# Reshaping a minibinder against a bacterial ModE family regulator

The target is a bacterial ModE family transcriptional regulator.

Target sequence: MKGKKPDHGRGTALAESPESQGVQIKGRLWLEKNGETFLSWGRIVLLESIRETGSIAAAARSMEMAYSHAWSLVANMNRLAGEELVARTFGGRNGGRAWLTPAGEAAVAQFWELAGDFREWLTHHND

Starting minibinder: DENEKRSREENDGYELELSLRGDVLEVTVRRKSDGKEATVRIPVEDDDLFSIYFELKRRFREKFGEDPSLELALKKALYSVFQ

This is the structural model for those sequences.
Amino acid sequence: MKGKKPDHGRGTALAESPESQGVQIKGRLWLEKNGETFLSWGRIVLLESIRETGSIAAAARSMEMAYSHAWSLVANMNRLAGEELVARTFGGRNGGRAWLTPAGEAAVAQFWELAGDFREWLTHHND
Amino acid sequence: DENEKRSREENDGYELELSLRGDVLEVTVRRKSDGKEATVRIPVEDDDLFSIYFELKRRFREKFGEDPSLELALKKALYSVFQ
């Protein structure tokens, strides 16, 4: 059997008006470890914001997230990963710095790869 | 006022304004370097942030090209509107 028929109109169905007809497969994506949320939209955006700003506090502010909540998410992700995804220095004159470790960078990259694959699967199966 | 969720996002290159009223998300992006502006309106069904994000990414890529800083701004703005 040759490849599937052309995917004309794929992707655009999600941008079209509510008048679109037919059955649609829907889904959400998050990753769990040991029955706990490990990576999700908010957690991944927090990691990317830490990479961009160099600071957990700045990342939290940029997301209008309470600092204590951002800290707890970082601690939770590090614990579930079994290694640091986010590293930081102890605060000094200008405060501490934070950055993604190689494991943190890999987690971000893997999450978006899975998200892209998930979208492609949905697009393929909704055509 | 309370029947609308709004979010503002800004970085060195872009200003974003998002408005969710009912089930329609309106996103306006302005590039600071030249003032180029574009508005996208899409219907949203529940809080499927991935579908929303990938469609916005596609639509704004057509206007502004691939830009990781705009992509991160979109991700943050969506988090804010839908949290």

All structures and outcomes here come from computational prediction, and real binding may differ.

## Where the binder's helices meet Trp41 and Glu64

What happens when the binder is edited from glutamate 55 to phenylalanine and serine 80 to tyrosine? Glu55, in the first helix, has no lasting target contact, and Ser80, in the second, grazes target Glu64.

The pair is disfavored by the calculation, so the starting sequence remains the working design. The binder shifts, but Phe55 finds no steady partner and Tyr80 still only brushes Glu64. Neither ring adds packing, though the contacts do not explain the decline.

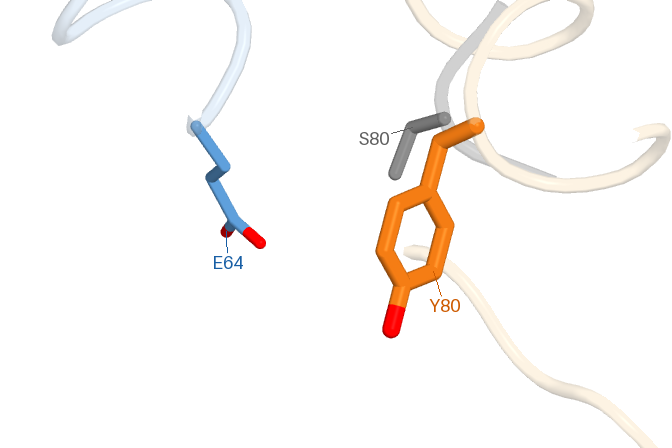
Serine 80 to tyrosine near target Glu64, with the old side chain gray, the new one orange and target residues blue. Only one of the repeated predictions is pictured each time, with dashes for its possible hydrogen bonds; the text follows the consensus of the predictions, so the two can differ.

How does the design respond to tyrosine 53 to leucine with tyrosine 79 to aspartate? Tyr53 lies against target Trp41 and Trp112, while Tyr79 covers target Trp41, Gly42, Met63 and Met65.

The modelled interaction gets much weaker, and the edits are dropped. The binder has no reliable placement, so new contacts cannot be read. Removing both rings from a largely nonpolar surface is a plausible cause, with neither edit singled out.

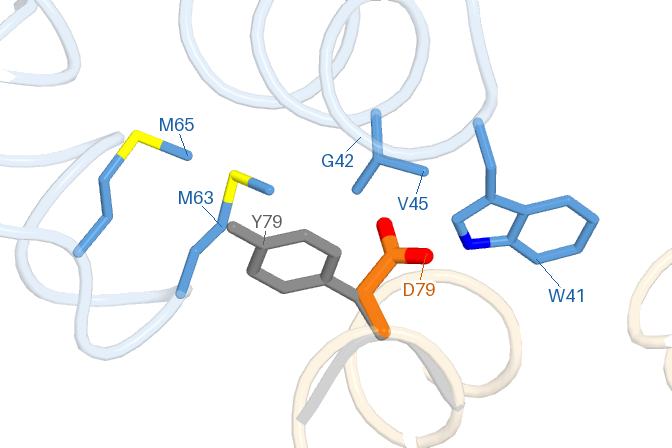
Tyrosine 79 to aspartate, overlaid on the earlier pose, with target Trp41, Gly42, Val45, Met63 and Met65.

What about serine 80 to isoleucine alone, at the position that skims target Glu64?

This edit is predicted to improve binding and enters the working design. The pose adjusts, and Ile80 packs against target Met63 and Glu64. Its branched hydrocarbon probably covers the methionine and the nonpolar stem of the glutamate better than a small, polar serine can.

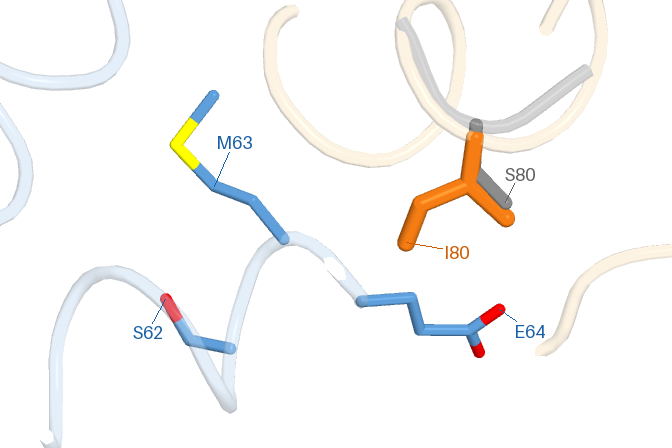
Serine 80 to isoleucine beside target Ser62, Met63 and Glu64.

What follows from aspartate 46 to phenylalanine and lysine 75 to arginine? Asp46, in a loop, brushes target Lys26. Lys75, in the second helix, rests against target Trp41, Val45, Glu48 and Trp112, with a hydrogen bond to Trp41 involving the backbone and a salt bridge to Glu48.

The calculation disfavors the pair, and it is set aside. In a shifted pose, Phe46 has no steady contact. Arg75 keeps both polar links but stops packing against Val45 and Glu48. Lysine's slimmer tip may fit better, although the loop edit could also be responsible.

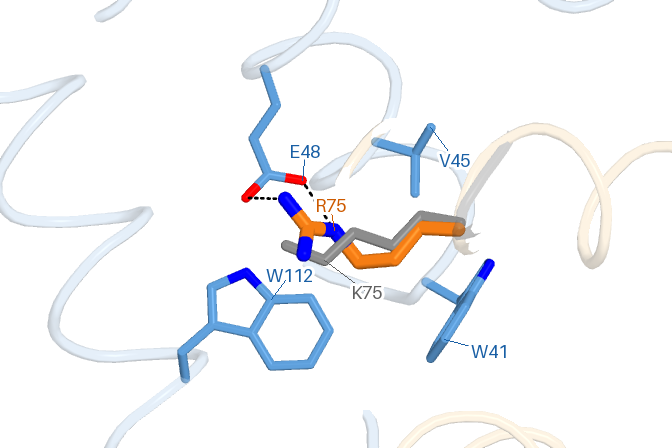
Lysine 75 to arginine among target Trp41, Val45, Glu48 and Trp112.

## The aromatic patch around Trp41 and Trp112

What is the effect of leucine 49 to arginine with tyrosine 53 to arginine? Both sit in the first helix against target Trp41, and Tyr53 also meets Trp112.

Together they are predicted to impair binding severely and are not kept. The arginines still reach those tryptophans, but Arg49 lies near the like charge of target Arg28. As the binder moves, its Phe50 gains Arg28 and its Phe54 loses Trp112. Repulsion and poorer aromatic packing may both contribute.

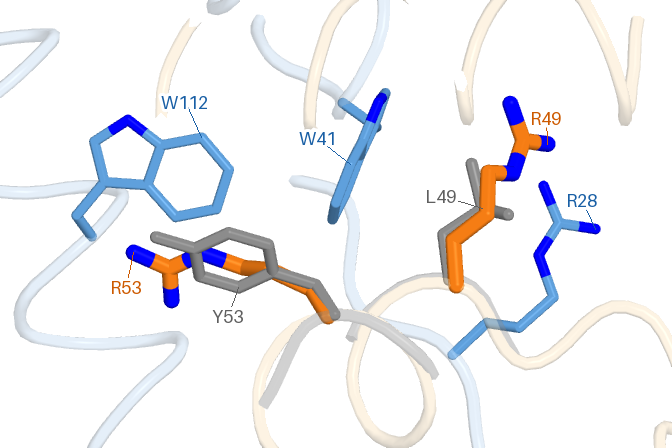
Tyrosine 53 to arginine and leucine 49 to arginine near target Arg28, Trp41 and Trp112, with the old binder overlaid on the new pose.

How do phenylalanine 50 to tyrosine and tyrosine 79 to lysine fare? Phe50, in the first helix, touches target Leu29, Trp41, Phe111, Trp112 and Ala115. Tyr79 spans target Trp41, Gly42, Met63 and Met65.

The modelled interaction becomes far weaker, leaving the working design unchanged. Tyr50 hydrogen-bonds to the Leu29 backbone and picks up target Arg28 and Phe118, but leaves Trp112. Lys79 misses Met65, and in the altered pose binder Lys76 loses target Ser62 and Met63, while Ile80 also loses Met63. The new hydrogen bond apparently cannot offset a loosened second helix.

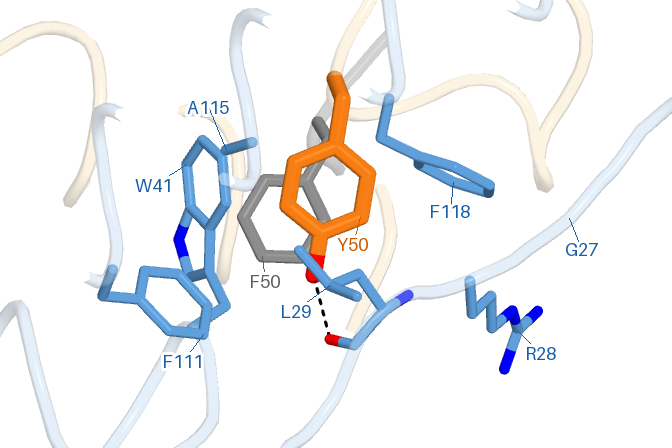
Phenylalanine 50 to tyrosine with target Gly27, Arg28, Leu29, Trp41, Phe111, Ala115 and Phe118.

What does tyrosine 53 to arginine do by itself, where the ring meets target Trp41 and Trp112?

It is strongly disfavored by the calculation and discarded. Arg53 touches both tryptophans, but the pose shifts and binder Phe54 again loses Trp112, while binder Asp46 gains a salt bridge to target Lys26. This edit is enough for a large predicted loss without Arg49, perhaps because a flexible, charged chain supports the aromatic cluster poorly.

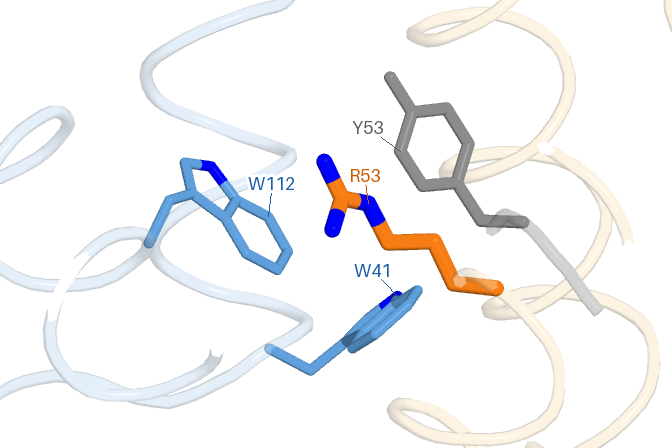
Tyrosine 53 to arginine against target Trp41 and Trp112.

## The glutamates and methionines facing the second helix

Where does leucine 72 to arginine lead? This second-helix leucine lies against target Glu48 and Glu52.

The edit is predicted to impair binding and is left behind. Arg72 forms a salt bridge with Glu52 but gives up the leucine's packing. The binder also moves, parting its Phe50, Lys75 and Lys76 from target Leu29, Val45 and Met63, respectively. An exposed charge pair seems poor compensation for that fit.

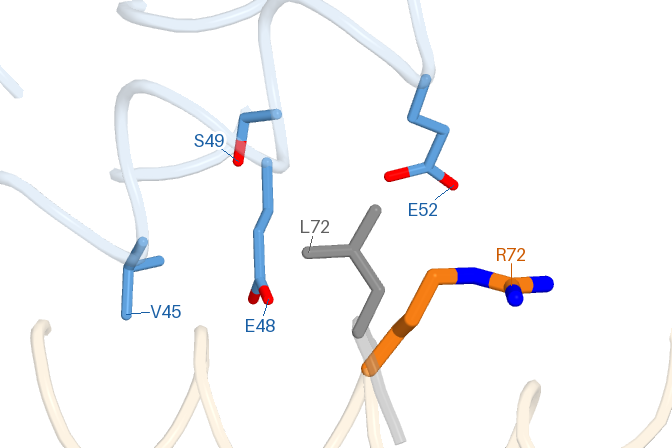
Leucine 72 to arginine beside target Val45, Glu48, Ser49 and Glu52.

What comes of leucine 49 to lysine with tyrosine 79 to lysine? Both original residues touch target Trp41, and Tyr79 extends over Gly42, Met63 and Met65.

The calculation heavily disfavors this combination, so neither edit is retained. Lys49 still rests on Trp41, but Lys79 lacks the Met65 contact. In the shifted complex, binder Phe54 loses target Trp112 and Ile80 loses Met63. A narrow, charged chain may substitute badly for the ring at 79, though this trial alone cannot assign the cause.

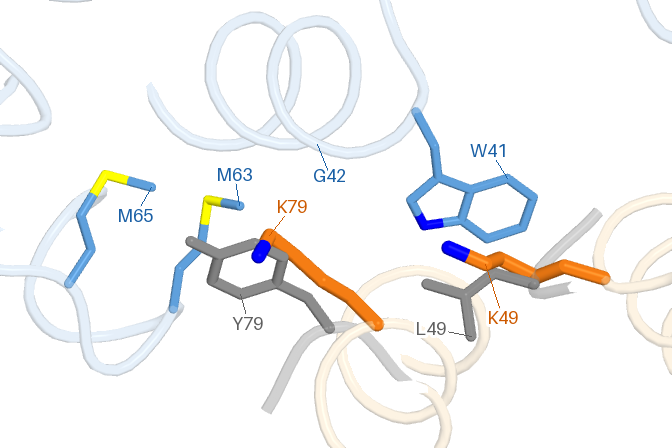
Tyrosine 79 to lysine and leucine 49 to lysine, with target Trp41, Gly42, Met63 and Met65.

And if leucine 49 to lysine is paired with tyrosine 79 to histidine, starting from those same contacts?

The modelled interaction is about as strong as before, and the working design stands. Lys49 keeps Trp41, and His79 holds Trp41 and Met63 while losing Gly42 and Met65. Only position 79 differs from the previous trial, which points to Lys79 as the problem there. A flat ring seems to matter more than the Met65 contact itself.

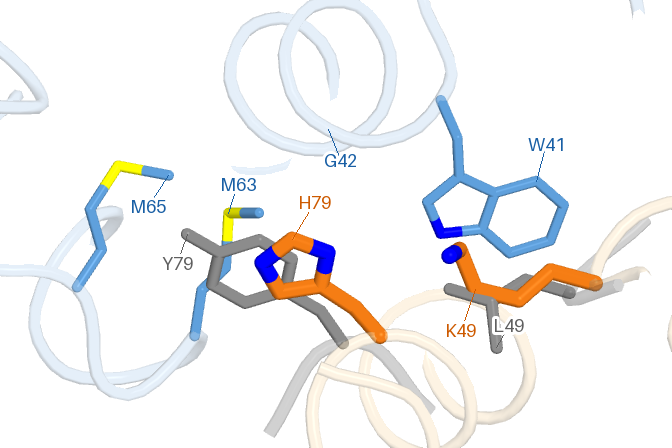
Tyrosine 79 to histidine and leucine 49 to lysine, with target Trp41, Gly42, Met63 and Met65.

## Around Phe111, Glu48 and Glu52

What results from leucine 49 to lysine with phenylalanine 50 to isoleucine? Leu49 meets target Trp41, and Phe50 reaches target Leu29, Trp41, Phe111, Trp112 and Ala115.

The pair is favored by the calculation, and both edits join Ile80 in the working design. Lys49 stays on Trp41, presumably through its hydrocarbon stem, while Ile50 touches only Trp41 and Phe111. This reduced set of contacts does not explain the gain, and neither edit is tested alone.

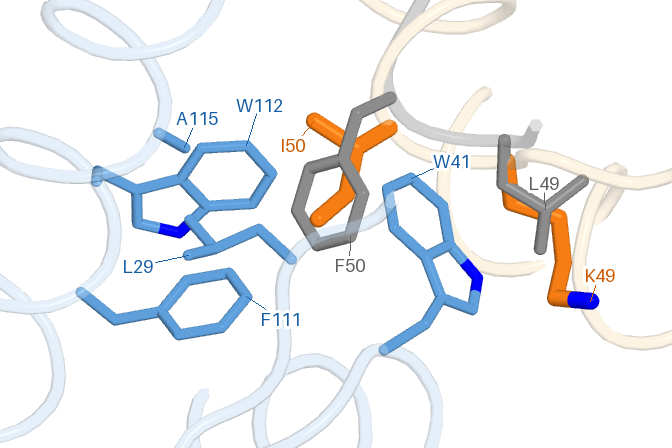
Phenylalanine 50 to isoleucine and leucine 49 to lysine, with target Leu29, Trp41, Phe111, Trp112 and Ala115.

How does the second helix take leucine 72 to valine and lysine 75 to histidine? Leu72 packs against target Glu48 and Glu52. Lys75 lies along target Trp41, Val45, Glu48 and Trp112, forming a salt bridge with Glu48.

Predicted binding is greatly impaired, and the pair is rejected. Val72 scarcely reaches the glutamates. His75 adds target Ile44 but replaces the salt bridge with a hydrogen bond. Among other rearrangements, binder Ile50 trades target Phe111 for Ala115, and Tyr79 trades Met65 for Val45. Shorter reach and the lost charge are both plausible causes.

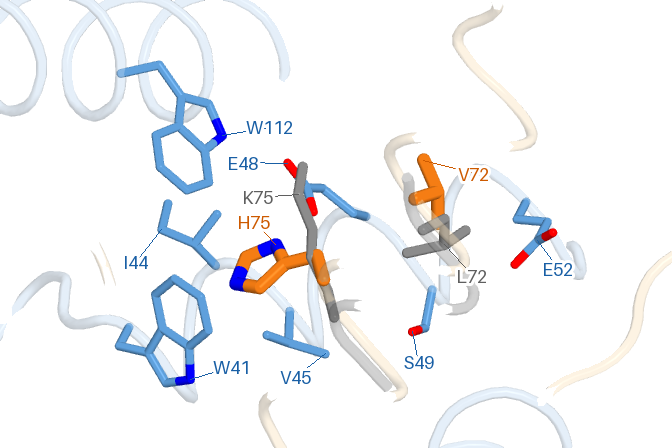
Lysine 75 to histidine and leucine 72 to valine, with target Trp41, Ile44, Val45, Glu48, Ser49, Glu52 and Trp112.

What changes with glutamate 9 to arginine and isoleucine 50 to leucine? Glu9, in the first strand, grazes target Ser62, and Ile50 contacts target Trp41 and Phe111.

The calculation is essentially indifferent, so the working design is kept. Arg9 hydrogen-bonds to the Ser62 backbone and forms a salt bridge with target Glu64. Leu50 exchanges Phe111 for Leu29, Trp112 and Ala115. Binder Lys76 gains a salt bridge to target Glu52, while Phe54 loses Gly116. The added contacts bring no net predicted benefit, though opposing effects could be hidden.

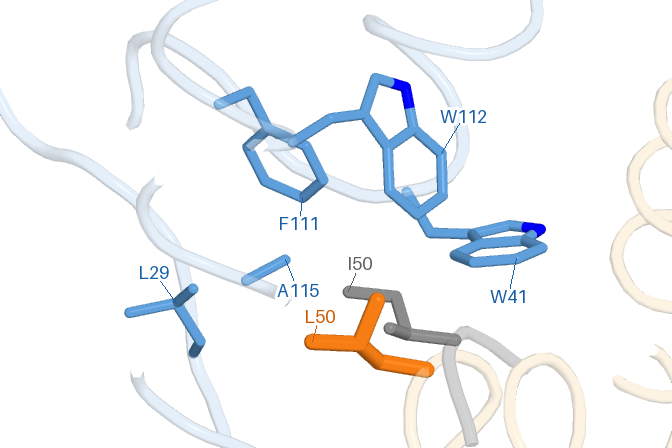
Isoleucine 50 to leucine among target Leu29, Trp41, Phe111, Trp112 and Ala115.

How does leucine 72 to isoleucine compare, against target Glu48 and Glu52?

Predicted binding hardly changes, and Leu72 stays. Ile72 packs against both glutamates, and binder Lys76 gains a salt bridge to Glu52. A nonpolar side chain of the same size seems to do the same job.

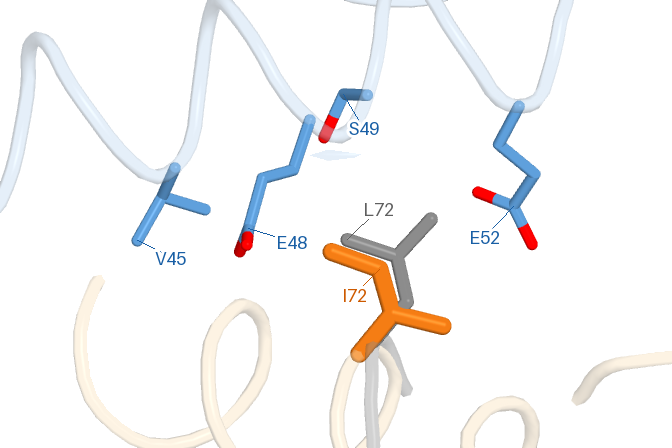
Leucine 72 to isoleucine beside target Val45, Glu48, Ser49 and Glu52.

## From Arg119 and Arg28 to the methionines

What do phenylalanine 54 to tyrosine and leucine 78 to proline bring? Phe54, in the first helix, lies across target Trp112, Ala115, Gly116 and Arg119. Leu78, in the second, touches target Trp41.

The modelled interaction gets far weaker, and both edits are dropped. Tyr54 retains only Arg119. Pro78 still meets Trp41, but the pose changes: binder Lys75 stops packing on Trp41 and Val45, and Ile50 swaps target Phe111 for Phe118. The hydroxyl may not fit so close to the target helix, and proline, lacking a backbone NH, may distort the binder's own helix.

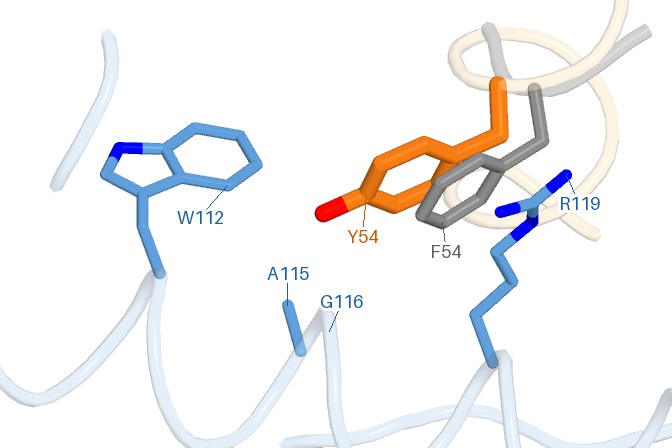
Phenylalanine 54 to tyrosine near target Trp112, Ala115, Gly116 and Arg119, with the old binder overlaid on the new pose.

What happens in the loop with aspartate 46 to isoleucine and aspartate 47 to proline? In the working design, both aspartates form salt bridges with target Arg28.

These edits are predicted to impair binding and are not adopted. Both replacements merely brush Arg28, although binder Ile50 gains target Ala115. Leaving the arginine without these acidic partners is the likely cost.

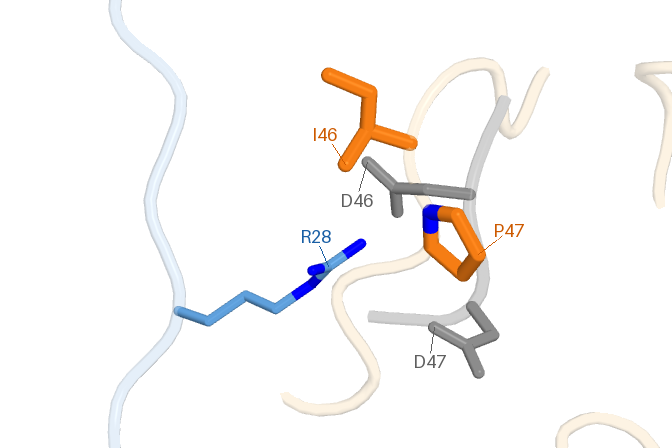
Aspartate 46 to isoleucine and aspartate 47 to proline beside target Arg28.

What does tyrosine 79 to aspartate do alone, where the ring covers target Trp41, Gly42, Met63 and Met65?

The calculation strongly disfavors it, and Tyr79 remains. Asp79 keeps only Trp41. The binder shifts, its Lys75 stops packing against target Glu48, and its Pro43 and Glu45 meet target His8 and Lys5, respectively. A short, charged group probably cannot cover the methionines, which may also account for part of the earlier loss with Leu53.

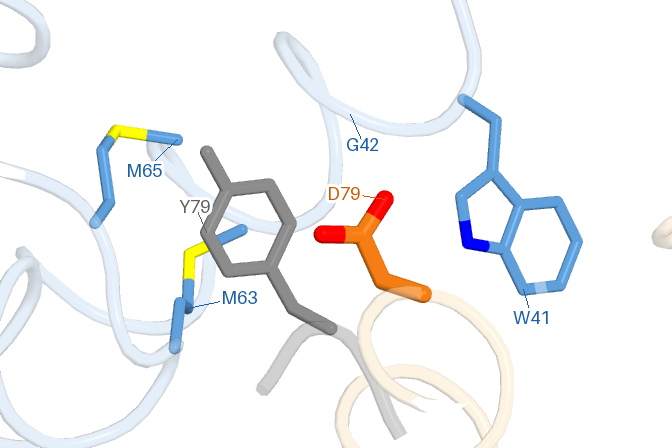
Tyrosine 79 to aspartate with target Trp41, Gly42, Met63 and Met65.

## The resulting interface

The best design overall carries leucine 49 to lysine, phenylalanine 50 to isoleucine and serine 80 to isoleucine. Its modelled interaction is much stronger than that of the starting design, and its interface is confidently predicted.

Final minibinder: DENEKRSREENDGYELELSLRGDVLEVTVRRKSDGKEATVRIPVEDDDKISIYFELKRRFREKFGEDPSLELALKKALYIVFQ

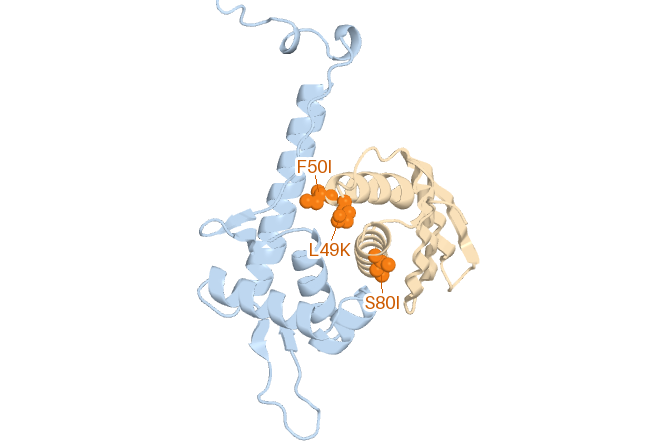
The final complex, with the target pale blue, the binder pale orange and side chains that differ from the start as orange spheres.

The predictions favor a binder that surrounds target Trp41 and covers the nearby nonpolar surface. On the first helix, that means retaining Tyr53 and Phe54 against target Trp112, with a hydrophobic residue at 50. Lysine at 49 with isoleucine at 50 is the favored combination.

On the second helix, they favor a ring at 79, tyrosine or possibly histidine, and isoleucine at 80 against target Met63. Leucine or isoleucine suits position 72. Lys75 supplies both a stem for packing and a charge for target Glu48, while acidic loop residues at 46 and 47 complement target Arg28.

The predictions argue against arginine at 53 or 72, aspartate or lysine at 79, and removing both loop charges. Tyrosine at 54, proline at 78, valine at 72 and replacements of Lys75 also warrant caution, although each appears only within a disfavored pair. Extra salt bridges or hydrogen bonds do not rescue predicted binding in the trials where packing around the tryptophans and methionines loosens.